The target was a bacterial HpcH/HpaI aldolase.

Target sequence: MTTFDDRENAFEAKFARDENLRFTATARRNRYLGVWAAEKLGLSGPDADAYVKDVIRSDFLEPGDEDVIAKVLTDFKAKGVPVEDKELRRKLLELTGQALAEIEAGK

Starting minibinder sequence: SMELVRSLLEDFLLVVEFEIEYAVQLLGNLVEAVRRAIREGTEESVREAERAYDRYIMLLKNEERSNRATLNFIMEKYREAMQ

Every structure and outcome described here was predicted by computation, and none was measured.

The first design carried A69L, in the binder's second helix, and was predicted to be severely damaging. In the starting sequence, which served as the baseline, Ala69 rested against the target's Asn20 and Phe23. With leucine there, the binder could not be placed reliably on the target, which suggested that the site had little room beyond a methyl group.

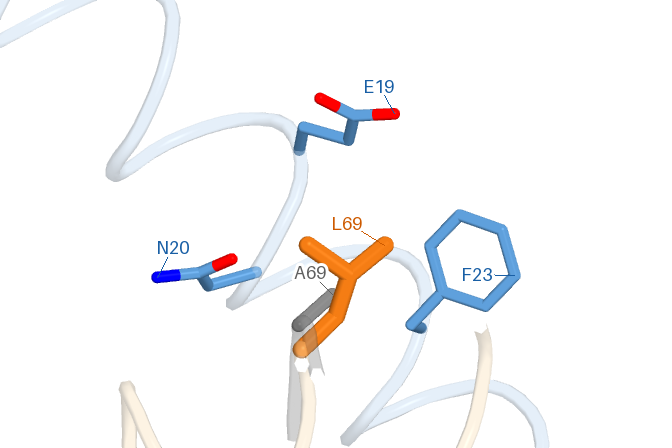
A69L is shown with the old side chain in gray, the new one in orange, and target residues Glu19, Asn20 and Phe23 in blue. Only one of the repeated predictions is pictured each time, with dashes for its possible hydrogen bonds; the text follows the consensus of the predictions, so the two can differ.

N62H, also in the second helix, had a negative predicted effect. The binder's Asn62 had hydrogen-bonded to the backbone of target Phe60 and Leu61, whereas the histidine design gave no trustworthy complex. Backbone partners have little freedom to adjust, and a ring probably could not reproduce the amide's geometry.

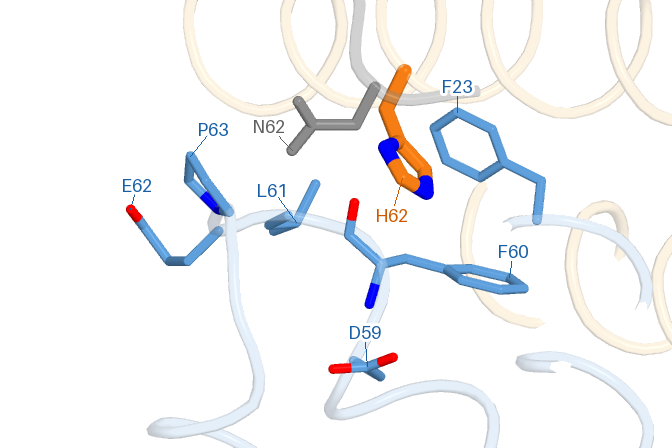
N62H is shown with target Phe23 and the stretch from Asp59 to Pro63.

In the first helix, E19D was predicted to be damaging. The binder's Glu19 had lain against target Phe60, and with aspartate the binding mode became uncertain. Aspartate keeps the charge but has a shorter nonpolar stem, so it may have been a poorer neighbor for an aromatic ring.

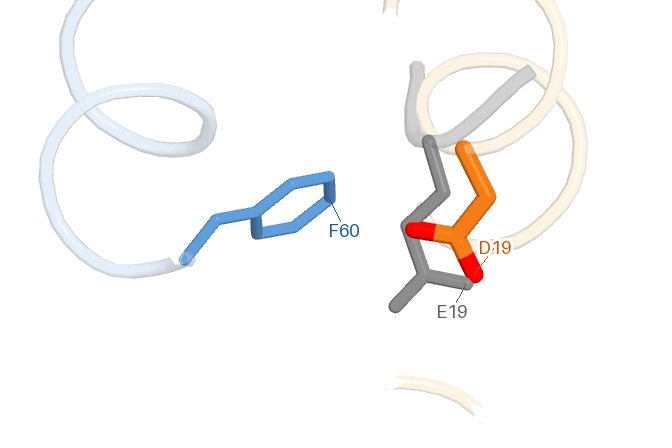
E19D is shown beside target Phe60.

R65M was predicted to be tolerated, without improving on the baseline. From the second helix, Arg65 had touched target Phe23 and formed a salt bridge with target Glu19, while sitting near the like charge of target Arg22. Methionine kept only the Phe23 contact, so the lost attraction and the relieved repulsion may have roughly cancelled.

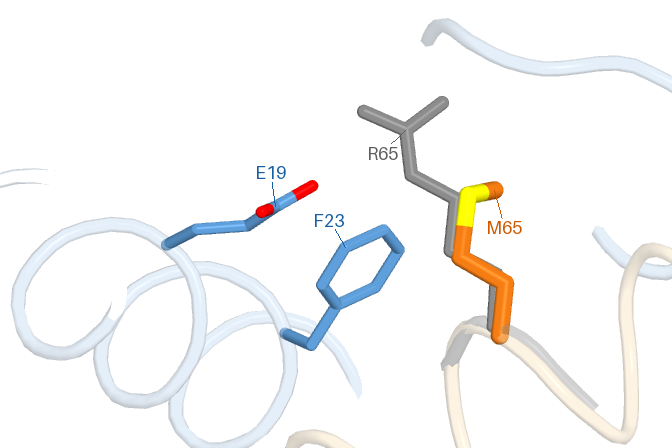
R65M is shown with target Glu19 and Phe23.

The next design combined E21D and F73W, and the predicted effect was strongly negative. Glu21, in the first helix, had paired with target Lys53, while Phe73, in the second, had nestled among target Asn20, Leu21, Thr24 and Ile103. No dependable complex emerged. A shorter acid might have fallen short of the lysine, or tryptophan might have overfilled its site, but the two effects could not be separated.

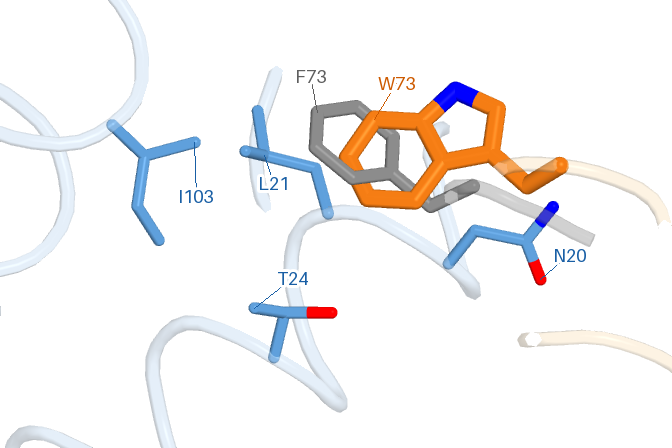
F73W is shown among target Asn20, Leu21, Thr24 and Ile103.

E19A was predicted to be highly advantageous and became the new baseline. Alanine still touched target Phe60, as the binder's glutamate had. Elsewhere, binder Ser1 gained a hydrogen bond to the backbone of target Gly106, and binder Glu63 came against Phe60. Read alongside E19D, this suggested that shortening the side chain helped only when the charge went too. Burying a carboxylate against a nonpolar ring strips it of water, a cost that alanine avoids.

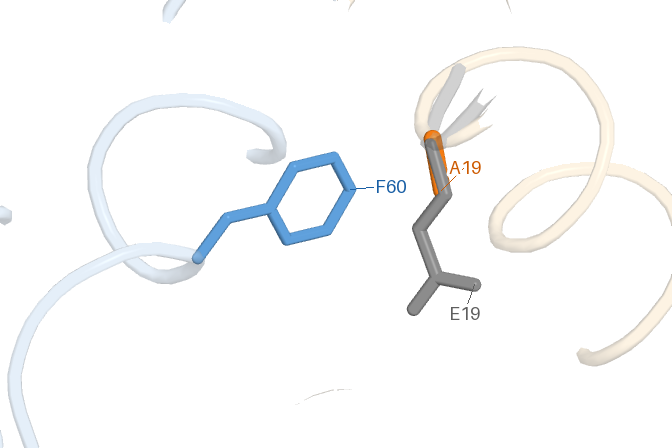
E19A is shown next to target Phe60.

On that baseline, Y22I with N62K was predicted to be very damaging. Tyr22, in the first helix, had covered target Arg57, Phe60 and Leu61, and binder Asn62 had bonded to the backbone of Phe60 and Leu61. The resulting model was too uncertain for new contacts to be read. Both mutations disturbed the same target patch, and either the lost ring or the lost amide could have been responsible.

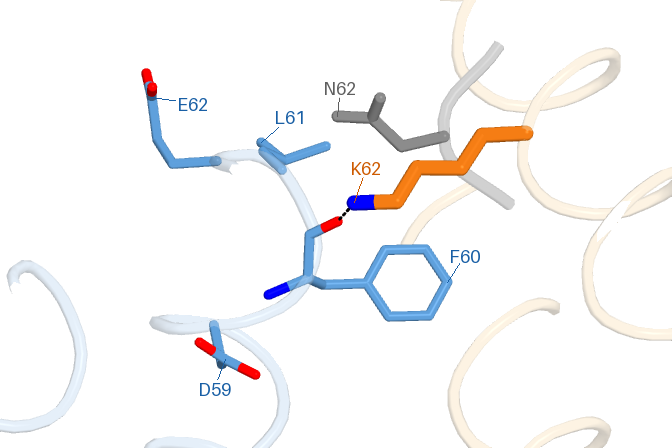
N62K is shown with target Asp59, Phe60, Leu61 and Glu62.

The predicted effect of Q25E was positive, and it joined E19A in the baseline. Gln25, in the first helix, had made a hydrogen bond to target Arg57, which glutamate turned into a salt bridge. The two side chains have nearly the same shape, so the gain most likely came from adding a complementary charge where the reach was already suitable.

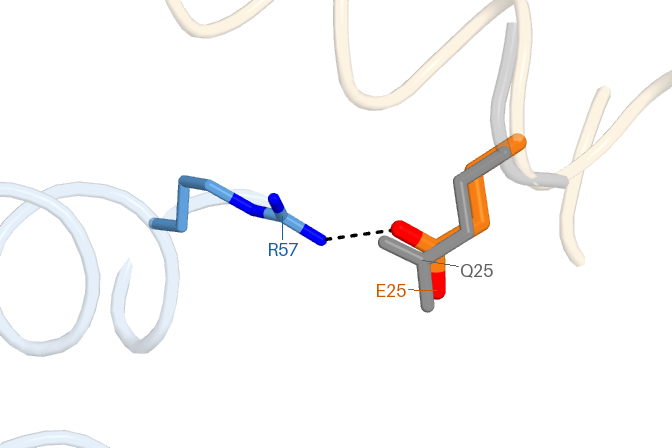
Q25E is shown with target Arg57.

Pairing E3D with Y22R, both in the first helix, gave a strongly negative predicted effect. Glu3 had only grazed target Gly106, and aspartate made no lasting contact. Arginine at binder position 22 still met target Phe60 but gave up the tyrosine's contacts with Arg57 and Leu61. The binder's Ser1 and Glu63 also lost their hold on Gly106 and Phe60, respectively. Y22R seemed the likelier cause, since it replaced a broad ring with a positive charge near Arg57, although it was not tested alone.

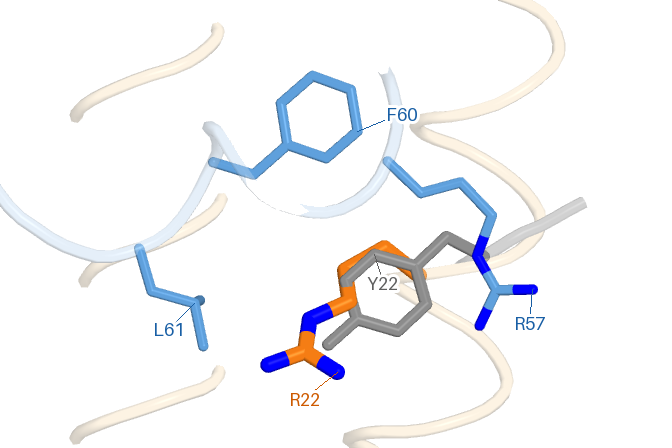
Y22R is shown with target Arg57, Phe60 and Leu61.

L8E and L14I together were predicted to be severely damaging. On the first helix, Leu8 had sat against target Thr24 and Ile103, while Leu14 had made only glancing contact with target Arg31 and Ile56. The mutated binder found no convincing position. Placing a charge on a largely nonpolar patch was the more plausible problem, though the branched isoleucine may have contributed.

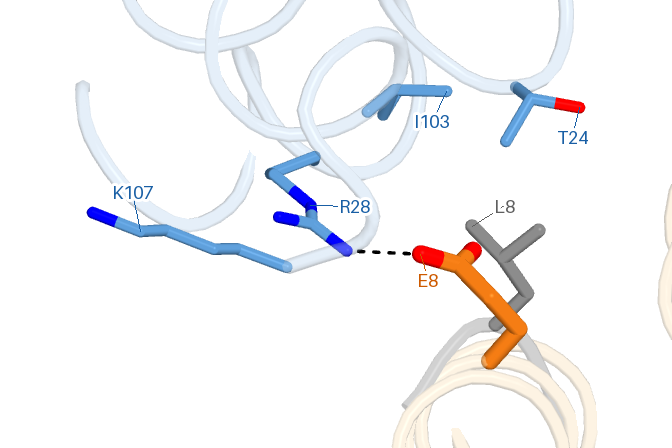
L8E is shown with target Thr24, Arg28, Ile103 and Lys107.

For V15Y, the predicted effect was negative. Val15, in the first helix, had touched target Phe60. Tyrosine kept that contact, reached target Ala27 and Ile56, and hydrogen-bonded to target Asn30 and the Ala27 backbone, while binder Leu8 parted from target Ile103. The contacts did not readily explain the result. The larger ring may have strained the fit, a reminder that added contacts need not improve a design.

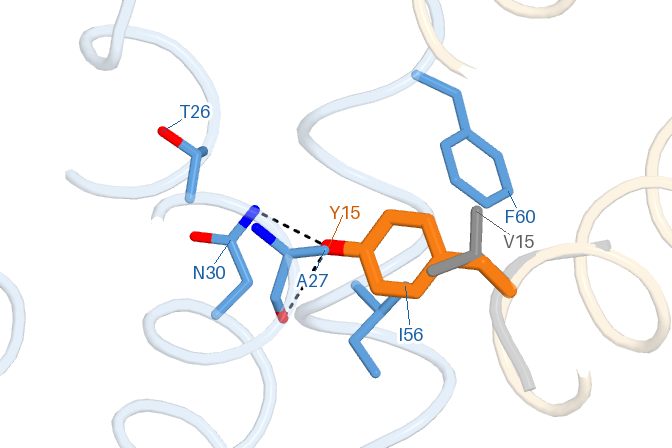
V15Y is shown among target Thr26, Ala27, Asn30, Ile56 and Phe60.

A design with F18T in the first helix and E63Q in the second was predicted to be advantageous, and both mutations were carried forward. Threonine met the same target residues as phenylalanine had, namely Lys53, Ile56, Arg57 and Phe60, and Gln63 retained the glutamate's contact with Phe60. Binder Leu14 now settled against target Arg31, Lys53 and Ile56. The smaller residue at position 18 may have let the helix sit closer, and neutralizing position 63 may have suited Phe60, much as E19A appeared to. Neither mutation could be credited individually.

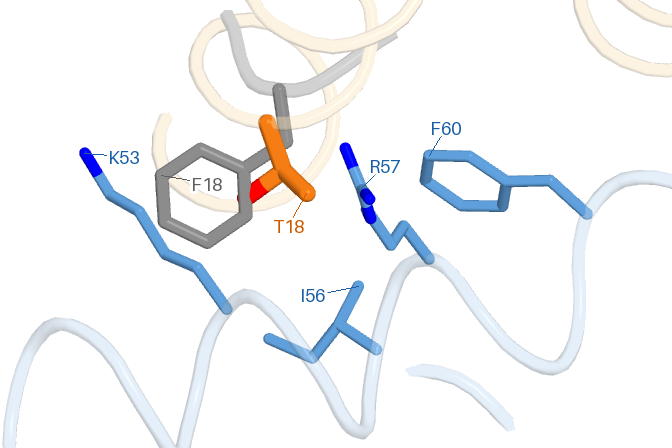
F18T is shown with target Lys53, Ile56, Arg57 and Phe60.

Against this updated baseline, E25Y had a neutral predicted effect and was not kept. The binder's salt bridge to target Arg57 disappeared, tyrosine found no stable partner, and binder Leu59 drew away from target Leu61. These losses left the outcome unexplained, and they cautioned against treating that salt bridge as essential.

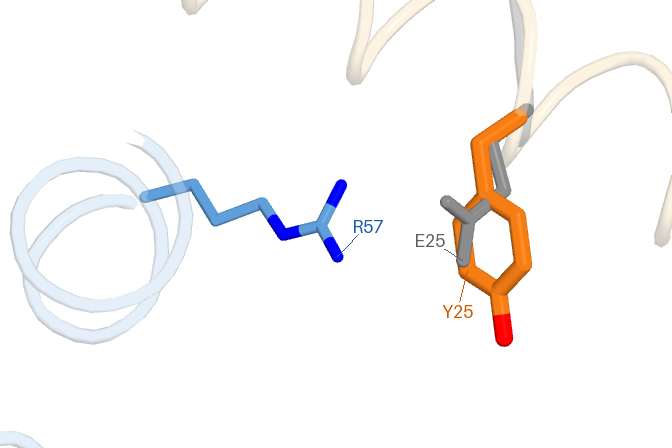
E25Y is shown near target Arg57.

Y22F with R65K was predicted to be tolerated, leaving the baseline unchanged. Phenylalanine preserved the tyrosine's contacts with target Arg57, Phe60 and Leu61, suggesting that the ring mattered more than the hydroxyl. Lysine, like methionine earlier, stayed against target Phe23 but had neither the salt bridge to target Glu19 nor the close approach to target Arg22.

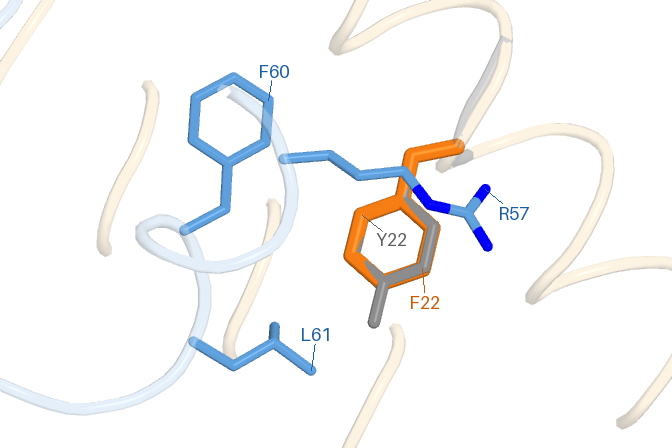
Y22F is shown beside target Arg57, Phe60 and Leu61.

S7E made essentially no predicted difference and was not adopted. In the first helix, Ser7 had hydrogen-bonded to target Arg28 and the backbone of target Lys107, whereas glutamate formed a salt bridge with Arg28. Binder Ser1 gained a backbone-to-backbone hydrogen bond with target Gly106, but binder Leu4 and Leu8 lost touch with target Lys107 and Ile103, respectively. The gains and losses apparently balanced.

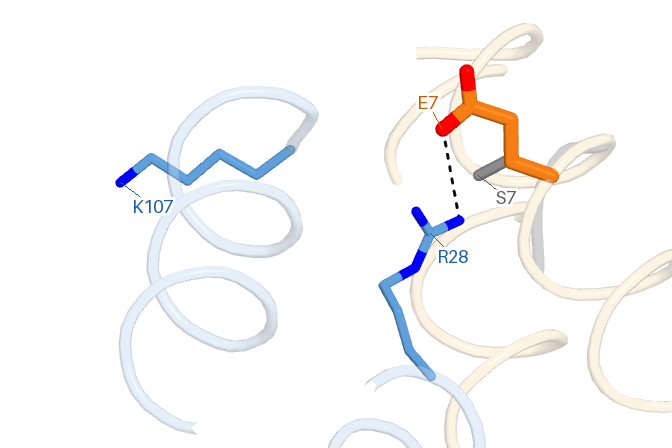
S7E is shown with target Arg28 and Lys107.

D11N was predicted to be tolerated, and the baseline again stood. Asp11, in the first helix, had leaned on target Arg28 and formed salt bridges with it and Arg31. Asparagine instead lay against Arg31 and hydrogen-bonded to it and to the backbone of target Ala27, which may have compensated for the missing charge. Binder Ser7 lost its bond to the Lys107 backbone, and binder Leu8 separated from Ile103. Because that separation was tolerated here and with S7E, it was unlikely to explain the cost of V15Y by itself.

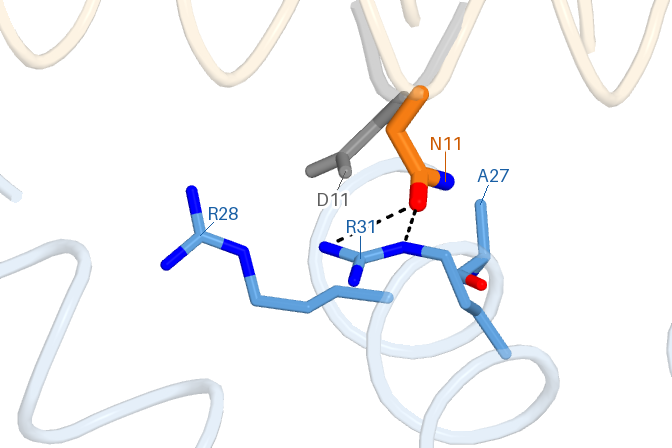
D11N is shown with target Ala27, Arg28 and Arg31.

The best design overall carried F18T, E19A, Q25E and E63Q. Their combined predicted effect relative to the start was strongly positive, and the interface was modelled with confidence.

Final minibinder sequence: SMELVRSLLEDFLLVVETAIEYAVELLGNLVEAVRRAIREGTEESVREAERAYDRYIMLLKNQERSNRATLNFIMEKYREAMQ

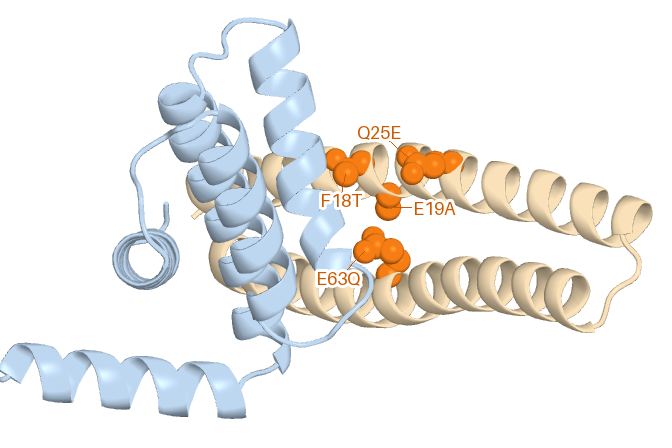
The whole final complex is shown with the target in pale blue, the binder in pale orange, and the side chains that differ from the start as orange spheres.

The predictions favored a binder that surrounded target Phe60 and Leu61 with uncharged side chains. On the binder, this meant alanine at 19, valine at 15, an aromatic ring at 22, nonpolar Met58 and Leu59, and Asn62 for bonding to the target backbone, with Thr18 and Gln63 favored as a pair. Further nonpolar contact came from binder Leu4, Leu8 and Phe73 around target Ile103, Leu14 against target Ile56, and a small Ala69 against target Phe23.

Acidic binder residues at 11, 21 and 25 complemented the target's Arg28, Arg31, Lys53 and Arg57, although positions 11 and 25 accepted substitutes, as did 7 and 65. The predictions argued against an acid at binder position 19, bulkier residues at 15 and 69, and histidine at 62. With less certainty, because they appeared only in paired mutations, they also disfavored a charge at 8, a shorter acid at 21, loss of the ring at 22, lysine at 62 and tryptophan at 73.